# Shaping a nanobody against CusF

The target is the copper and silver efflux protein CusF, from Pseudomonadota.

Target sequence: MKKVMMFFVACALTATSAMADEHDAMTEGELRKIDQAGQRVTLRHGPIDNLKMPPMTMVFRVQDASDLEGLTAGDKVRFHAEEENGSYVVTELEKAD

Starting nanobody, numbered sequentially along its chain: QLQLVESGGGLVQPGGSLRLSCEASGFTLSDVSSGWYRQAPGKQRELVAFIYDDGDTYYADSVKGRFTISRDNAKNTVYLQMNSLRPEDTAIYYCATVEDGEDPNGPAFAYWGKGTPVTVSS

The two are predicted to dock like this:
Amino acid sequence: MKKVMMFFVACALTATSAMADEHDAMTEGELRKIDQAGQRVTLRHGPIDNLKMPPMTMVFRVQDASDLEGLTAGDKVRFHAEEENGSYVVTELEKAD
Amino acid sequence: QLQLVESGGGLVQPGGSLRLSCEASGFTLSDVSSGWYRQAPGKQRELVAFIYDDGDTYYADSVKGRFTISRDNAKNTVYLQMNSLRPEDTAIYYCATVEDGEDPNGPAFAYWGKGTPVTVSS
């Protein structure tokens, strides 16, 4: 019978288990224009992975007008956008730190 | 007629450099976001670098520090300078533009070039 030699190797404790990006996918952007009455924003944004959208400047509809409170053009923001019935809608929008 | 014409691809050794060009006609590149995607055999197309209408840039992490995107508005051309090329950079490189459809109820418009092949091999 062969002797089984178990070598105990200390594993590094640092798992690089970053959460998947599509899990709560937030996009970084800059608020270029606010249309409060129309509930629209113009965002200069990085890639939007859930929409397979490249970096661009684009107009979005805003689902909840209360998300616009306290924001001004030039603000850095984080947001989530979805396609609904053929239009692009910001469903979450917050000022970024 | 809207057209994107890519050039500058080819065969290069590891550590080498190439400069890709994409000339646009029928629209103005400084009005849109434009740049480069790439697709290696058997892989999904991936973002490489983009330049916004105002001239700011965006890079994928895999190419930061090695690739530089620029635009010459007088020539209506976007460039990708690729330095320190690696075998992993081998792909077909596509020029792309994206513009807002002017209405949030409609899709953003995307327009693609035919692609220019880049091979990094010894």
């Amino acid at each position: 019978m062969k002797k089984v030699m178990m070598f105990f190797v200390a594993c590094a404790l640092t798992a690089t288990s970053a959460m998947a990006d599509e899990h709560d996918a937030m996009t970084e952007g800059e608020l270029r224009k606010i249309d409060q009455a129309g509930q629209r924003v113009t965002l200069r944004h990085g890639p939007i992975d859930n929409l397979k959208m490249p970096p661009m400047t684009m107009v979005f509809r805003v689902q909840d007008a209360s998300d616009l409170e306290g924001l001004t053009a030039g603000d850095k923001v984080r947001f989530h956008a979805e396609e609904e019935n053929g239009s692009y809608v910001v469903t979450e929008l917050e000022k970024a730190d | 007629q809207l057209q994107l014409v890519e050039s500058g691809g080819g065969l290069v050794q590891p550590g080498g450099s190439l400069r890709l060009s994409c000339e646009a006609s029928g629209f103005t590149l400084s009005d849109v976001s434009s740049g480069w995607y790439r697709q290696a055999p058997g892989k999904q197309r991936e973002l490489v670098a983009f330049i916004y209408d105002d001239g700011d840039t965006y890079y994928a992490d895999s190419v930061k520090g090695r690739f530089t995107i620029s635009r010459d508005n007088a020539k209506n051309t976007v460039y990708l300078q690729m330095n320190s090329l690696r075998p992993e950079d081998t792909a077909i490189y596509y020029c792309a533009t994206v513009e807002d459809g002017e209405d949030p109820n409609g899709p953003a418009f995307a327009y693609w070039g035919k692609g220019t092949p880049v091979t990094v091999s010894s």

Every structure and outcome here is computed, and none comes from a measurement.

## 1. Asp56 to Pro

The binder's Asp56, in CDR2, lies against target Arg44 and forms a salt bridge with it. How does a Pro variant compare in predicted affinity with the starting design, our baseline?

It falls short, and no reliable pose emerges. Proline cannot pair with a positive charge and also restricts the backbone, so either effect could be responsible.

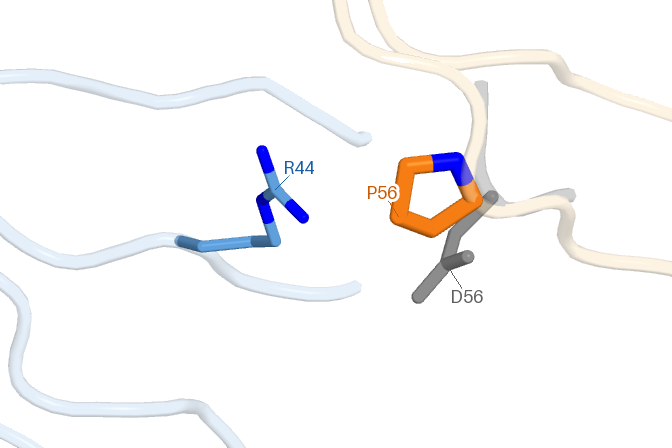
Asp56 to Pro beside target Arg44, with the old side chain gray, the new one orange and the target blue. These views use one predicted model apiece and draw its polar contacts as dashes; the description keeps to bonds found in a majority of the models.

## 2. Tyr52 to Glu

In CDR2, binder Tyr52 rests on target Arg44, His45, Pro55 and Met56 and hydrogen-bonds to the His45 backbone. Does Glu enhance predicted binding?

No, it reduces it sharply, leaving the binder's placement uncertain. Glutamate might seem a natural partner for arginine, but it probably cannot replace a broad ring spanning this partly nonpolar patch.

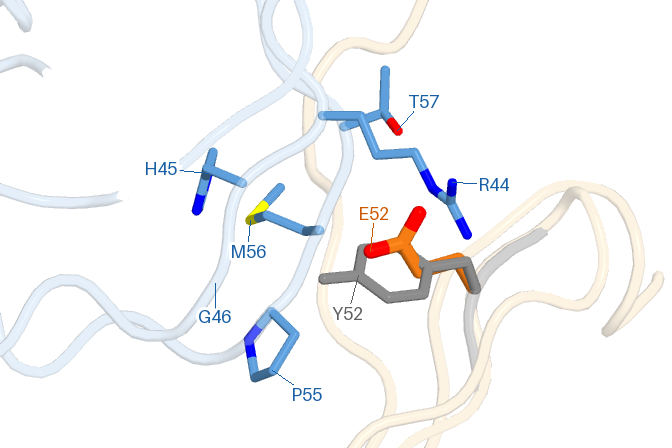
Tyr52 to Glu, overlaid on the earlier pose near target Arg44, His45, Pro55 and Met56.

## 3. Ser33 to Gln and Phe50 to Tyr

Binder Ser33, in CDR1, touches target Met56 and hydrogen-bonds to the Pro55 backbone, while Phe50 in CDR2 covers target Pro54 and Pro55. Where should this variant rank in predicted binding?

Far below the baseline, without a dependable pose. Both side chains grow and may crowd the target's prolines, though their effects cannot be separated.

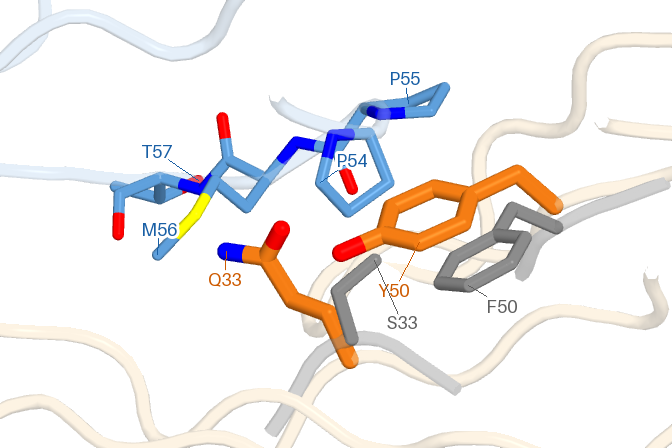
Ser33 to Gln and Phe50 to Tyr, overlaid on the earlier pose near target Pro54, Pro55 and Met56.

## 4. Gly106 to Tyr and Ala108 to Pro

In the binder's CDR3, Gly106 grazes target Tyr88, and Ala108 sits on target Met56 and Met58. How does the variant's predicted affinity compare?

It falls far short of the baseline, and the complex is poorly defined. Replacing a flexible glycine while adding a rigid proline may distort the loop, but this variant alone cannot assign the blame.

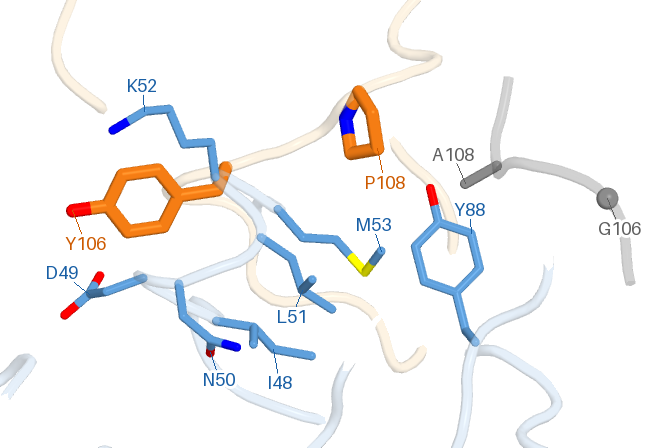
Gly106 to Tyr and Ala108 to Pro, overlaid on the earlier pose near target Ile48 through Met53 and Tyr88.

## 5. Asp54 to Phe and Pro107 to Leu

Binder Asp54, in CDR2, forms a salt bridge with target Arg44, and Pro107 in CDR3 brushes target Gly86. Do these larger, hydrophobic residues enhance predicted binding?

No, it drops steeply, with no trustworthy pose. A bulky ring may fit badly beside the arginine, or CDR3 may lose its shape without the proline.

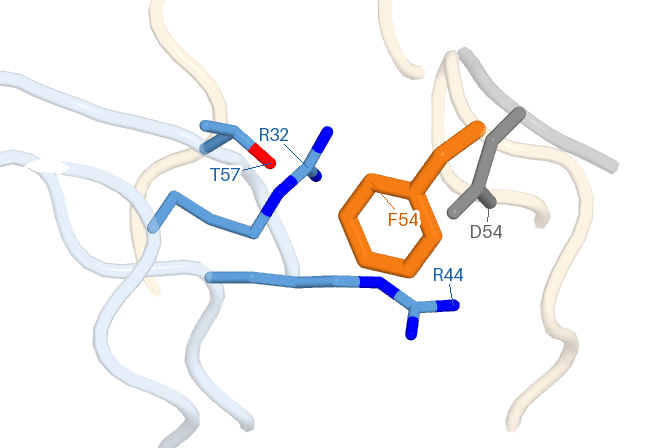
Asp54 to Phe, overlaid on the earlier pose near target Arg32, Arg44 and Thr57.

## 6. Ser33 to Arg and Tyr52 to Phe

Binder Ser33 and Tyr52 both touch target Met56, and they hydrogen-bond to the target backbone at Pro55 and His45, respectively. Where does the prediction rank this variant?

Far below the baseline, and its placement is unclear. Phenylalanine keeps the ring but lacks the hydroxyl, while arginine puts a long, charged chain in a small residue's place. Either could hurt.

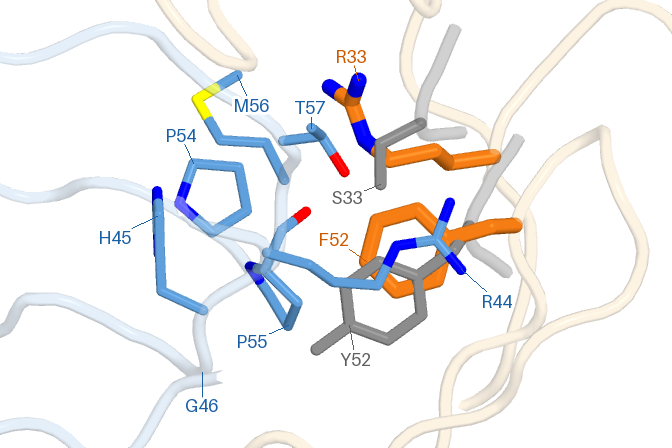
Ser33 to Arg and Tyr52 to Phe near target Arg44, His45, Pro55 and Met56.

## 7. Asn105 to Arg

Asn105, in the binder's CDR3, leans on target Ser87. How does Arg compare in predicted affinity?

It closely matches the baseline and is not kept. The pose shifts, and the arginine only skims target Gly86 and Ser87. Binder Gly101 gains backbone hydrogen bonds with target Thr57 and Val59, while binder Ser33, Tyr52 and Asp100 lose contacts, so the changes may cancel.

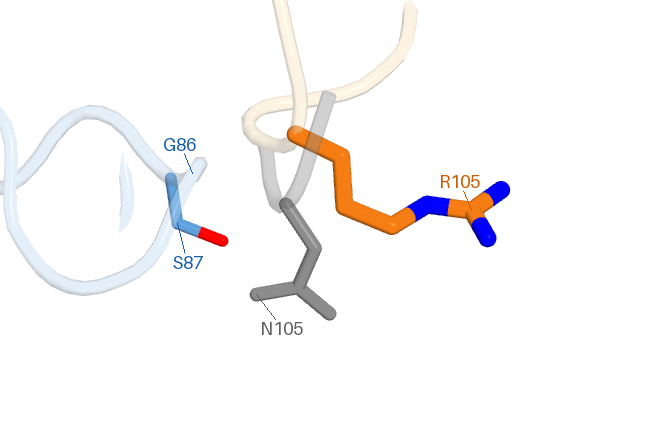
Asn105 to Arg beside target Gly86 and Ser87.

## 8. Ala108 to Pro

Binder Ala108 rests on target Met56 and Met58. Does Pro, on its own, enhance predicted binding?

Yes, and this variant becomes the baseline. Pro108 keeps those contacts and reaches target Met53, plausibly because its nonpolar ring fills the methionine patch better. In the shifted pose, binder Gly101 makes backbone hydrogen bonds with target Thr57 and Val59, as does binder Gly106 with target Gly86, while binder Asp100 releases target Met58 and Val59.

The loss in variant 4 therefore points to Gly106 to Tyr, at least alongside this proline.

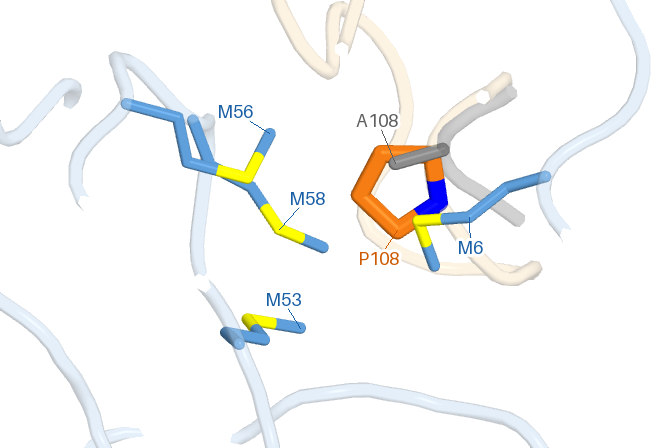
Ala108 to Pro near target Met53, Met56 and Met58, with the old binder overlaid on the new pose.

## 9. Tyr52 to Asp and Glu99 to Tyr

Binder Tyr52 spans target Arg44, His45, Pro55 and Met56, whereas Glu99 in CDR3 hardly reaches that methionine. Where should this variant rank in predicted binding?

Far below the baseline, with no settled pose. As in variant 2, an acid seems a poor replacement for the ring, although Glu99 to Tyr may contribute.

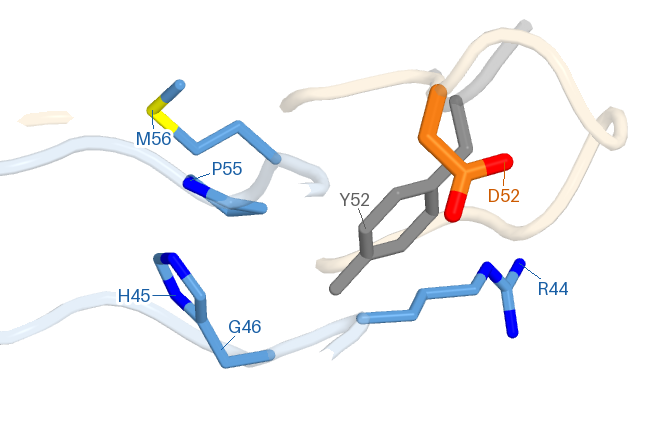
Tyr52 to Asp, overlaid on the earlier pose near target Arg44, His45, Pro55 and Met56.

## 10. Gly26 to Gln and Pro108 to Thr

Binder Gly26, in CDR1, has no lasting target contact, while binder Pro108 nestles against target Met53, Met56 and Met58. How does the variant's predicted affinity compare?

It falls short of the baseline. Thr108 retains only target Met56, and binder Gly106 loses its bond to target Gly86, although binder Asp54 gains a salt bridge with target Arg32. Since Gln26 stays off the interface, poorer methionine packing is the likelier cause.

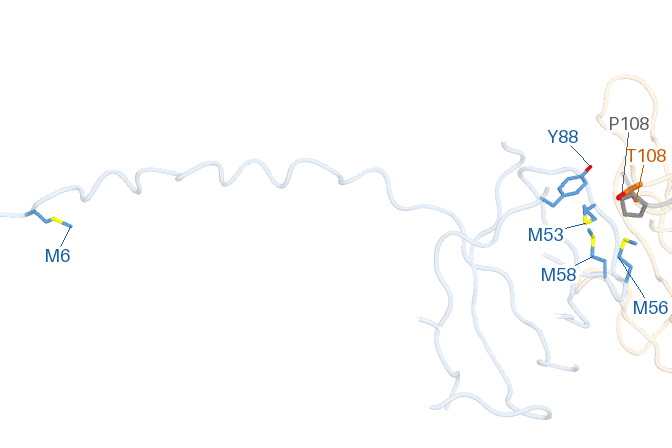
Pro108 to Thr near target Met53, Met56, Met58 and Tyr88.

## 11. Asn105 to Leu

In the current baseline, binder Asn105 hydrogen-bonds to target Ser87. Does Leu enhance predicted binding?

No, it is essentially unaltered, and Asn stays. Leucine trades the hydrogen bond for packing against the same serine. Together with the arginine result, this suggests a tolerant position.

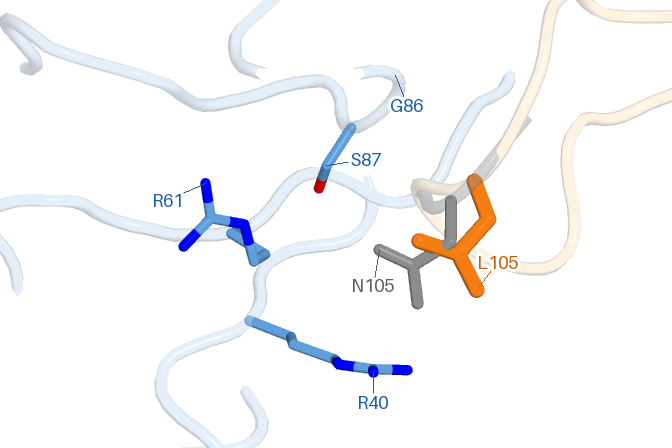
Asn105 to Leu near target Arg40, Arg61, Gly86 and Ser87.

## 12. Asp54 to Phe and Tyr58 to Phe

In the binder's CDR2, Asp54 pairs with target Arg44, and Tyr58 lies on target Pro47 and Pro55. Where does the prediction place this variant?

Far below the baseline, without a credible pose. Asp54 to Phe now appears in two large losses, which casts suspicion on it, but the missing Tyr58 hydroxyl could also matter.

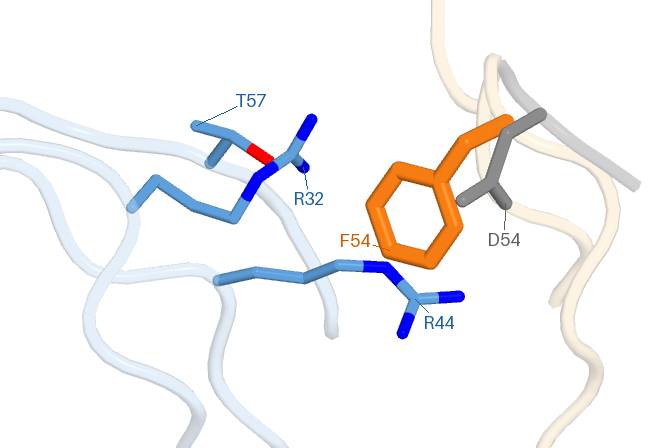
Asp54 to Phe, overlaid on the earlier pose beside target Arg32, Arg44 and Thr57.

## 13. Pro104 to Gln

Binder Pro104, in CDR3, contacts target Arg40, Val59, Phe60 and Arg61 and shares a backbone hydrogen bond with target Tyr88. How does Gln compare in predicted affinity?

It falls short of the baseline. Gln104 is left with backbone bonding to target Val59, and binder Ser33, Tyr52 and Gly101 lose contacts, though binder Glu102 gains a salt bridge with target Arg32. A long polar side chain may not fit this turn.

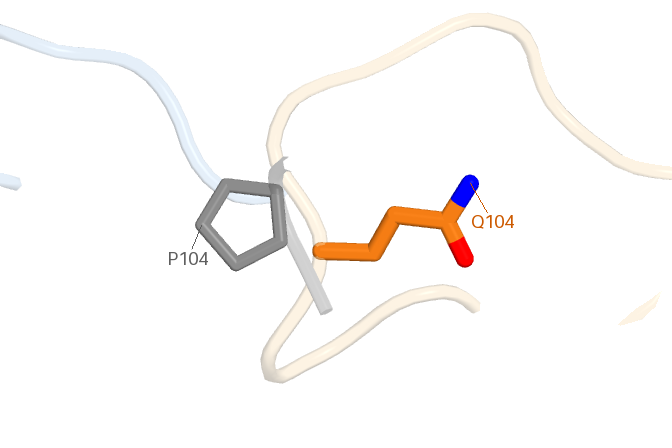
Pro104 to Gln, with the old binder overlaid on the new pose and no target residue near enough to draw.

## 14. Tyr52 to Val and Pro107 to Leu

Binder Tyr52 covers the patch around target His45 and Pro55, and binder Pro107 now just grazes target Tyr88. Does this pair enhance predicted binding?

No, it greatly reduces it, and the pose is unresolved. Valine is nonpolar but probably too short to stand in for tyrosine. Pro107 to Leu, also present in variant 5, may share the blame.

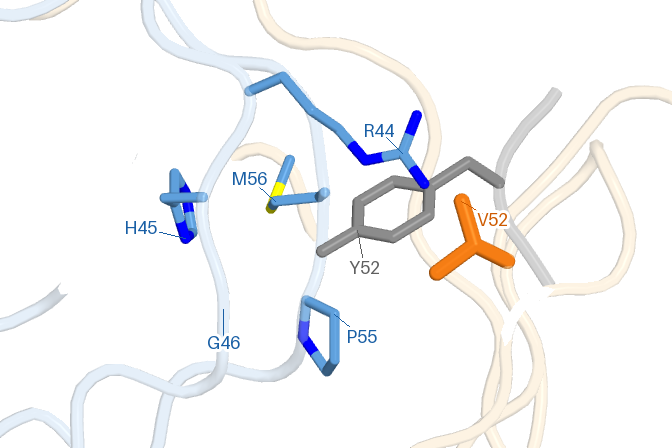
Tyr52 to Val near target Arg44, His45, Pro55 and Met56.

## 15. Asp54 to Lys and Pro104 to Gly

Binder Asp54 pairs with target Arg44, while binder Pro104 lies against target Arg40 and Val59 through Arg61. Where should this variant rank in predicted binding?

About level with the baseline, which stays. Lys54 makes no lasting contact, and Gly104 forms backbone hydrogen bonds with target Val59 and Tyr88. As the pose shifts, binder Asp100 regains target Met58 and Val59, while binder Gly101 and Asn105 lose hydrogen bonds. The salt bridge appears dispensable, unless the glycine compensates for it.

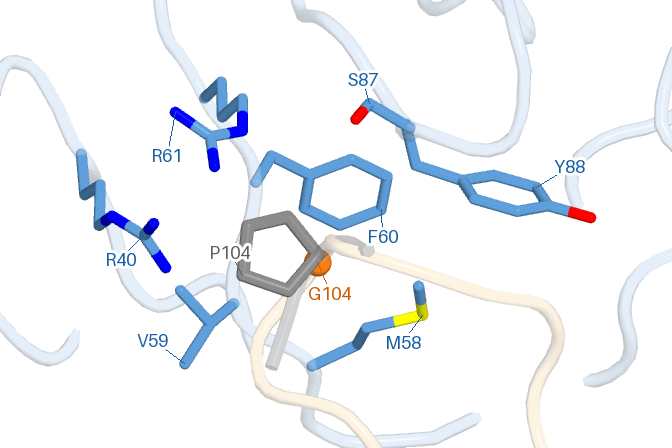
Pro104 to Gly near target Arg40, Val59, Phe60, Arg61 and Tyr88.

## 16. Ser33 to Asn and Gly101 to Asp

Binder Ser33 touches target Met56, and Gly101 in CDR3 pairs its backbone with target Thr57 and Val59. How does the variant's predicted affinity compare?

It outperforms the baseline, and both substitutions carry forward. The new residues preserve those contacts. Binder Asp100 gains a hydrogen bond to the target's Thr57 backbone and binder Pro108 reaches target Tyr88, though binder Tyr52 loses its packing against target His45. CDR3 may be better seated, but neither substitution can claim the credit alone.

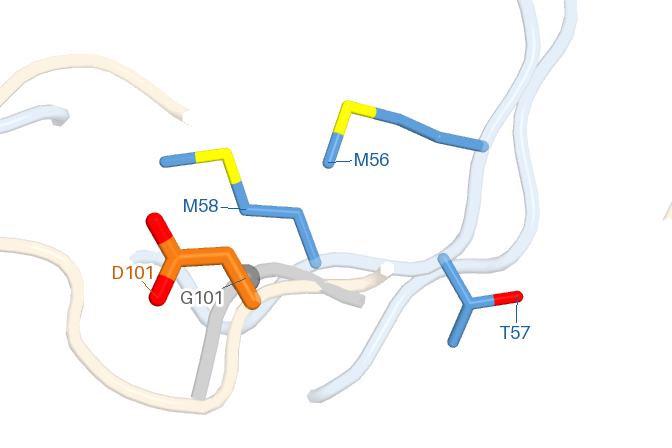
Gly101 to Asp beside target Met56, Thr57 and Met58.

## 17. Pro104 to Gly and Ala110 to Met

Binder Pro104 touches target Val59 through Arg61 and bonds to the Tyr88 backbone. Further along CDR3, Ala110 has no stable target contact. Does this pair enhance predicted binding?

Yes, and the variant becomes the baseline. Met110 reaches target Pro54, which the binder's framework Tyr37 no longer touches, and binder Glu102 settles on target Thr57. Gly104 only brushes target Val59, and binder Asn105 and Gly106 lose hydrogen bonds. New nonpolar packing and a more flexible loop may outweigh those losses, though neither substitution is tested alone.

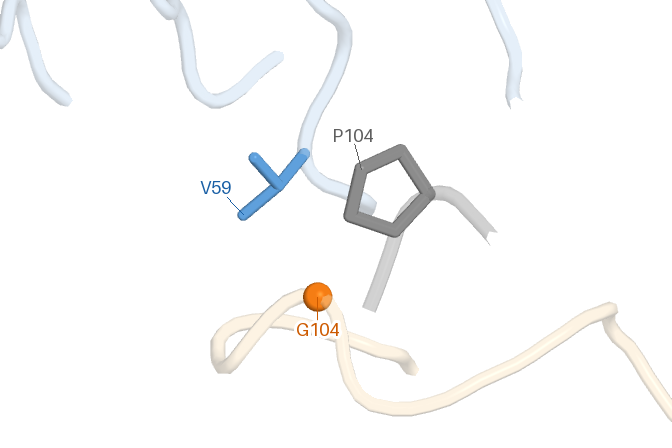
Pro104 to Gly beside target Val59, with the old binder overlaid on the new pose.

## 18. Phe50 to Tyr and Tyr58 to Asp

Together, binder Phe50 and Tyr58 cover target Pro47, Pro54 and Pro55. Where does the prediction rank this variant?

Far below the baseline, with no reliable placement. Aromatic faces pack well against proline rings, so aspartate probably suits this surface poorly. Phe50 to Tyr, shared with variant 3, may also interfere.

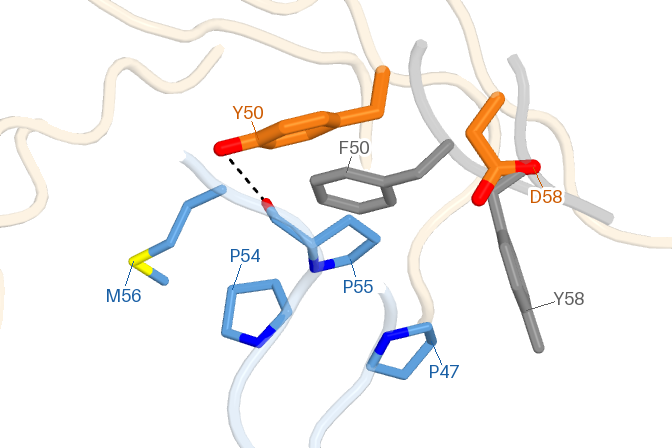
Phe50 to Tyr and Tyr58 to Asp, overlaid on the earlier pose near target Pro47, Pro54 and Pro55.

## 19. Glu99 to Ile

Binder Glu99 makes only glancing contact with target Met56. How does Ile compare in predicted affinity?

It falls far short of the baseline. Ile99 has no persistent target contact, and binder Asn33 trades its packing against target Met56 for a hydrogen bond to the Pro55 backbone. These modest changes do not explain so large a loss.

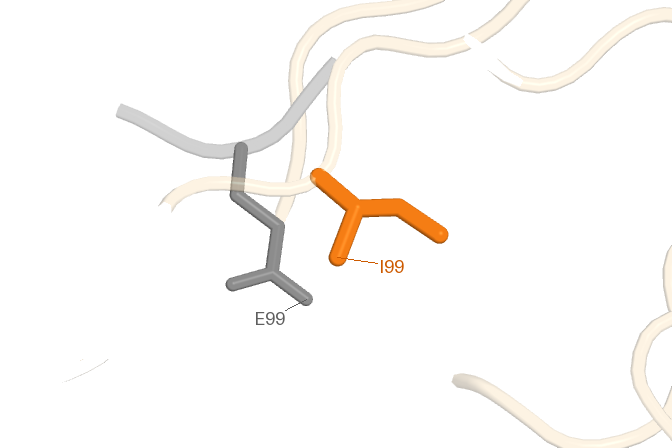
Glu99 to Ile, with the old binder overlaid on the new pose and no target residue near enough to draw.

## What CusF wants from a binder

The best design overall is variant 17: QLQLVESGGGLVQPGGSLRLSCEASGFTLSDVNSGWYRQAPGKQRELVAFIYDDGDTYYADSVKGRFTISRDNAKNTVYLQMNSLRPEDTAIYYCATVEDDEDGNGPPFMYWGKGTPVTVSS

It carries Ser33 to Asn, Gly101 to Asp, Pro104 to Gly, Ala108 to Pro and Ala110 to Met. Its predicted binding is far better than the starting design's, and its interface is modelled with confidence.

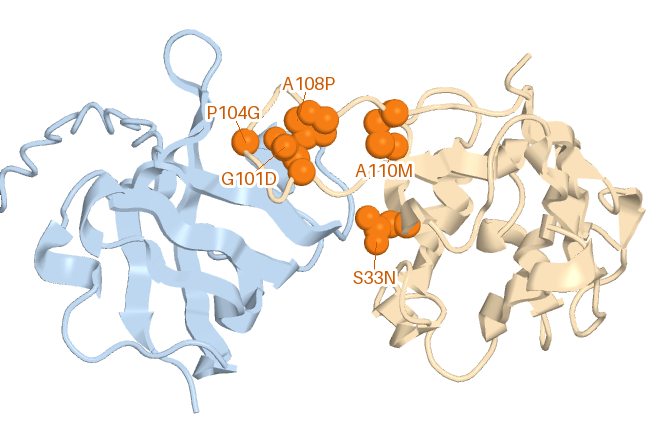
The final complex, with the target pale blue, the binder pale orange and side chains that differ from the start as orange spheres.

The predictions favor an aromatic CDR2, with binder Phe50 and Tyr58 on the target's prolines and binder Tyr52 spanning target Arg44, Pro55 and Met56 while bonding to the His45 backbone. Binder Asp54 and Asp56 complement target Arg44, although the charge at position 54 seems negotiable.

In CDR3, they favor a compact, nonpolar Pro108 against the target's methionines, the only gain traced to a single substitution, and backbone pairing from binder position 101 to target Thr57 and Val59. Binder Asn33 with Asp101, and Gly104 with Met110, are favored as pairs, while position 105 tolerates varied chemistry.

In the binder, the predictions argue against replacing Tyr52, and against Pro56, Ile99 or Gln104. Evidence from paired substitutions also cautions against long side chains at 33, Tyr at 50 or 106, Phe at 54, Leu at 107, Thr at 108 and changes to Tyr58.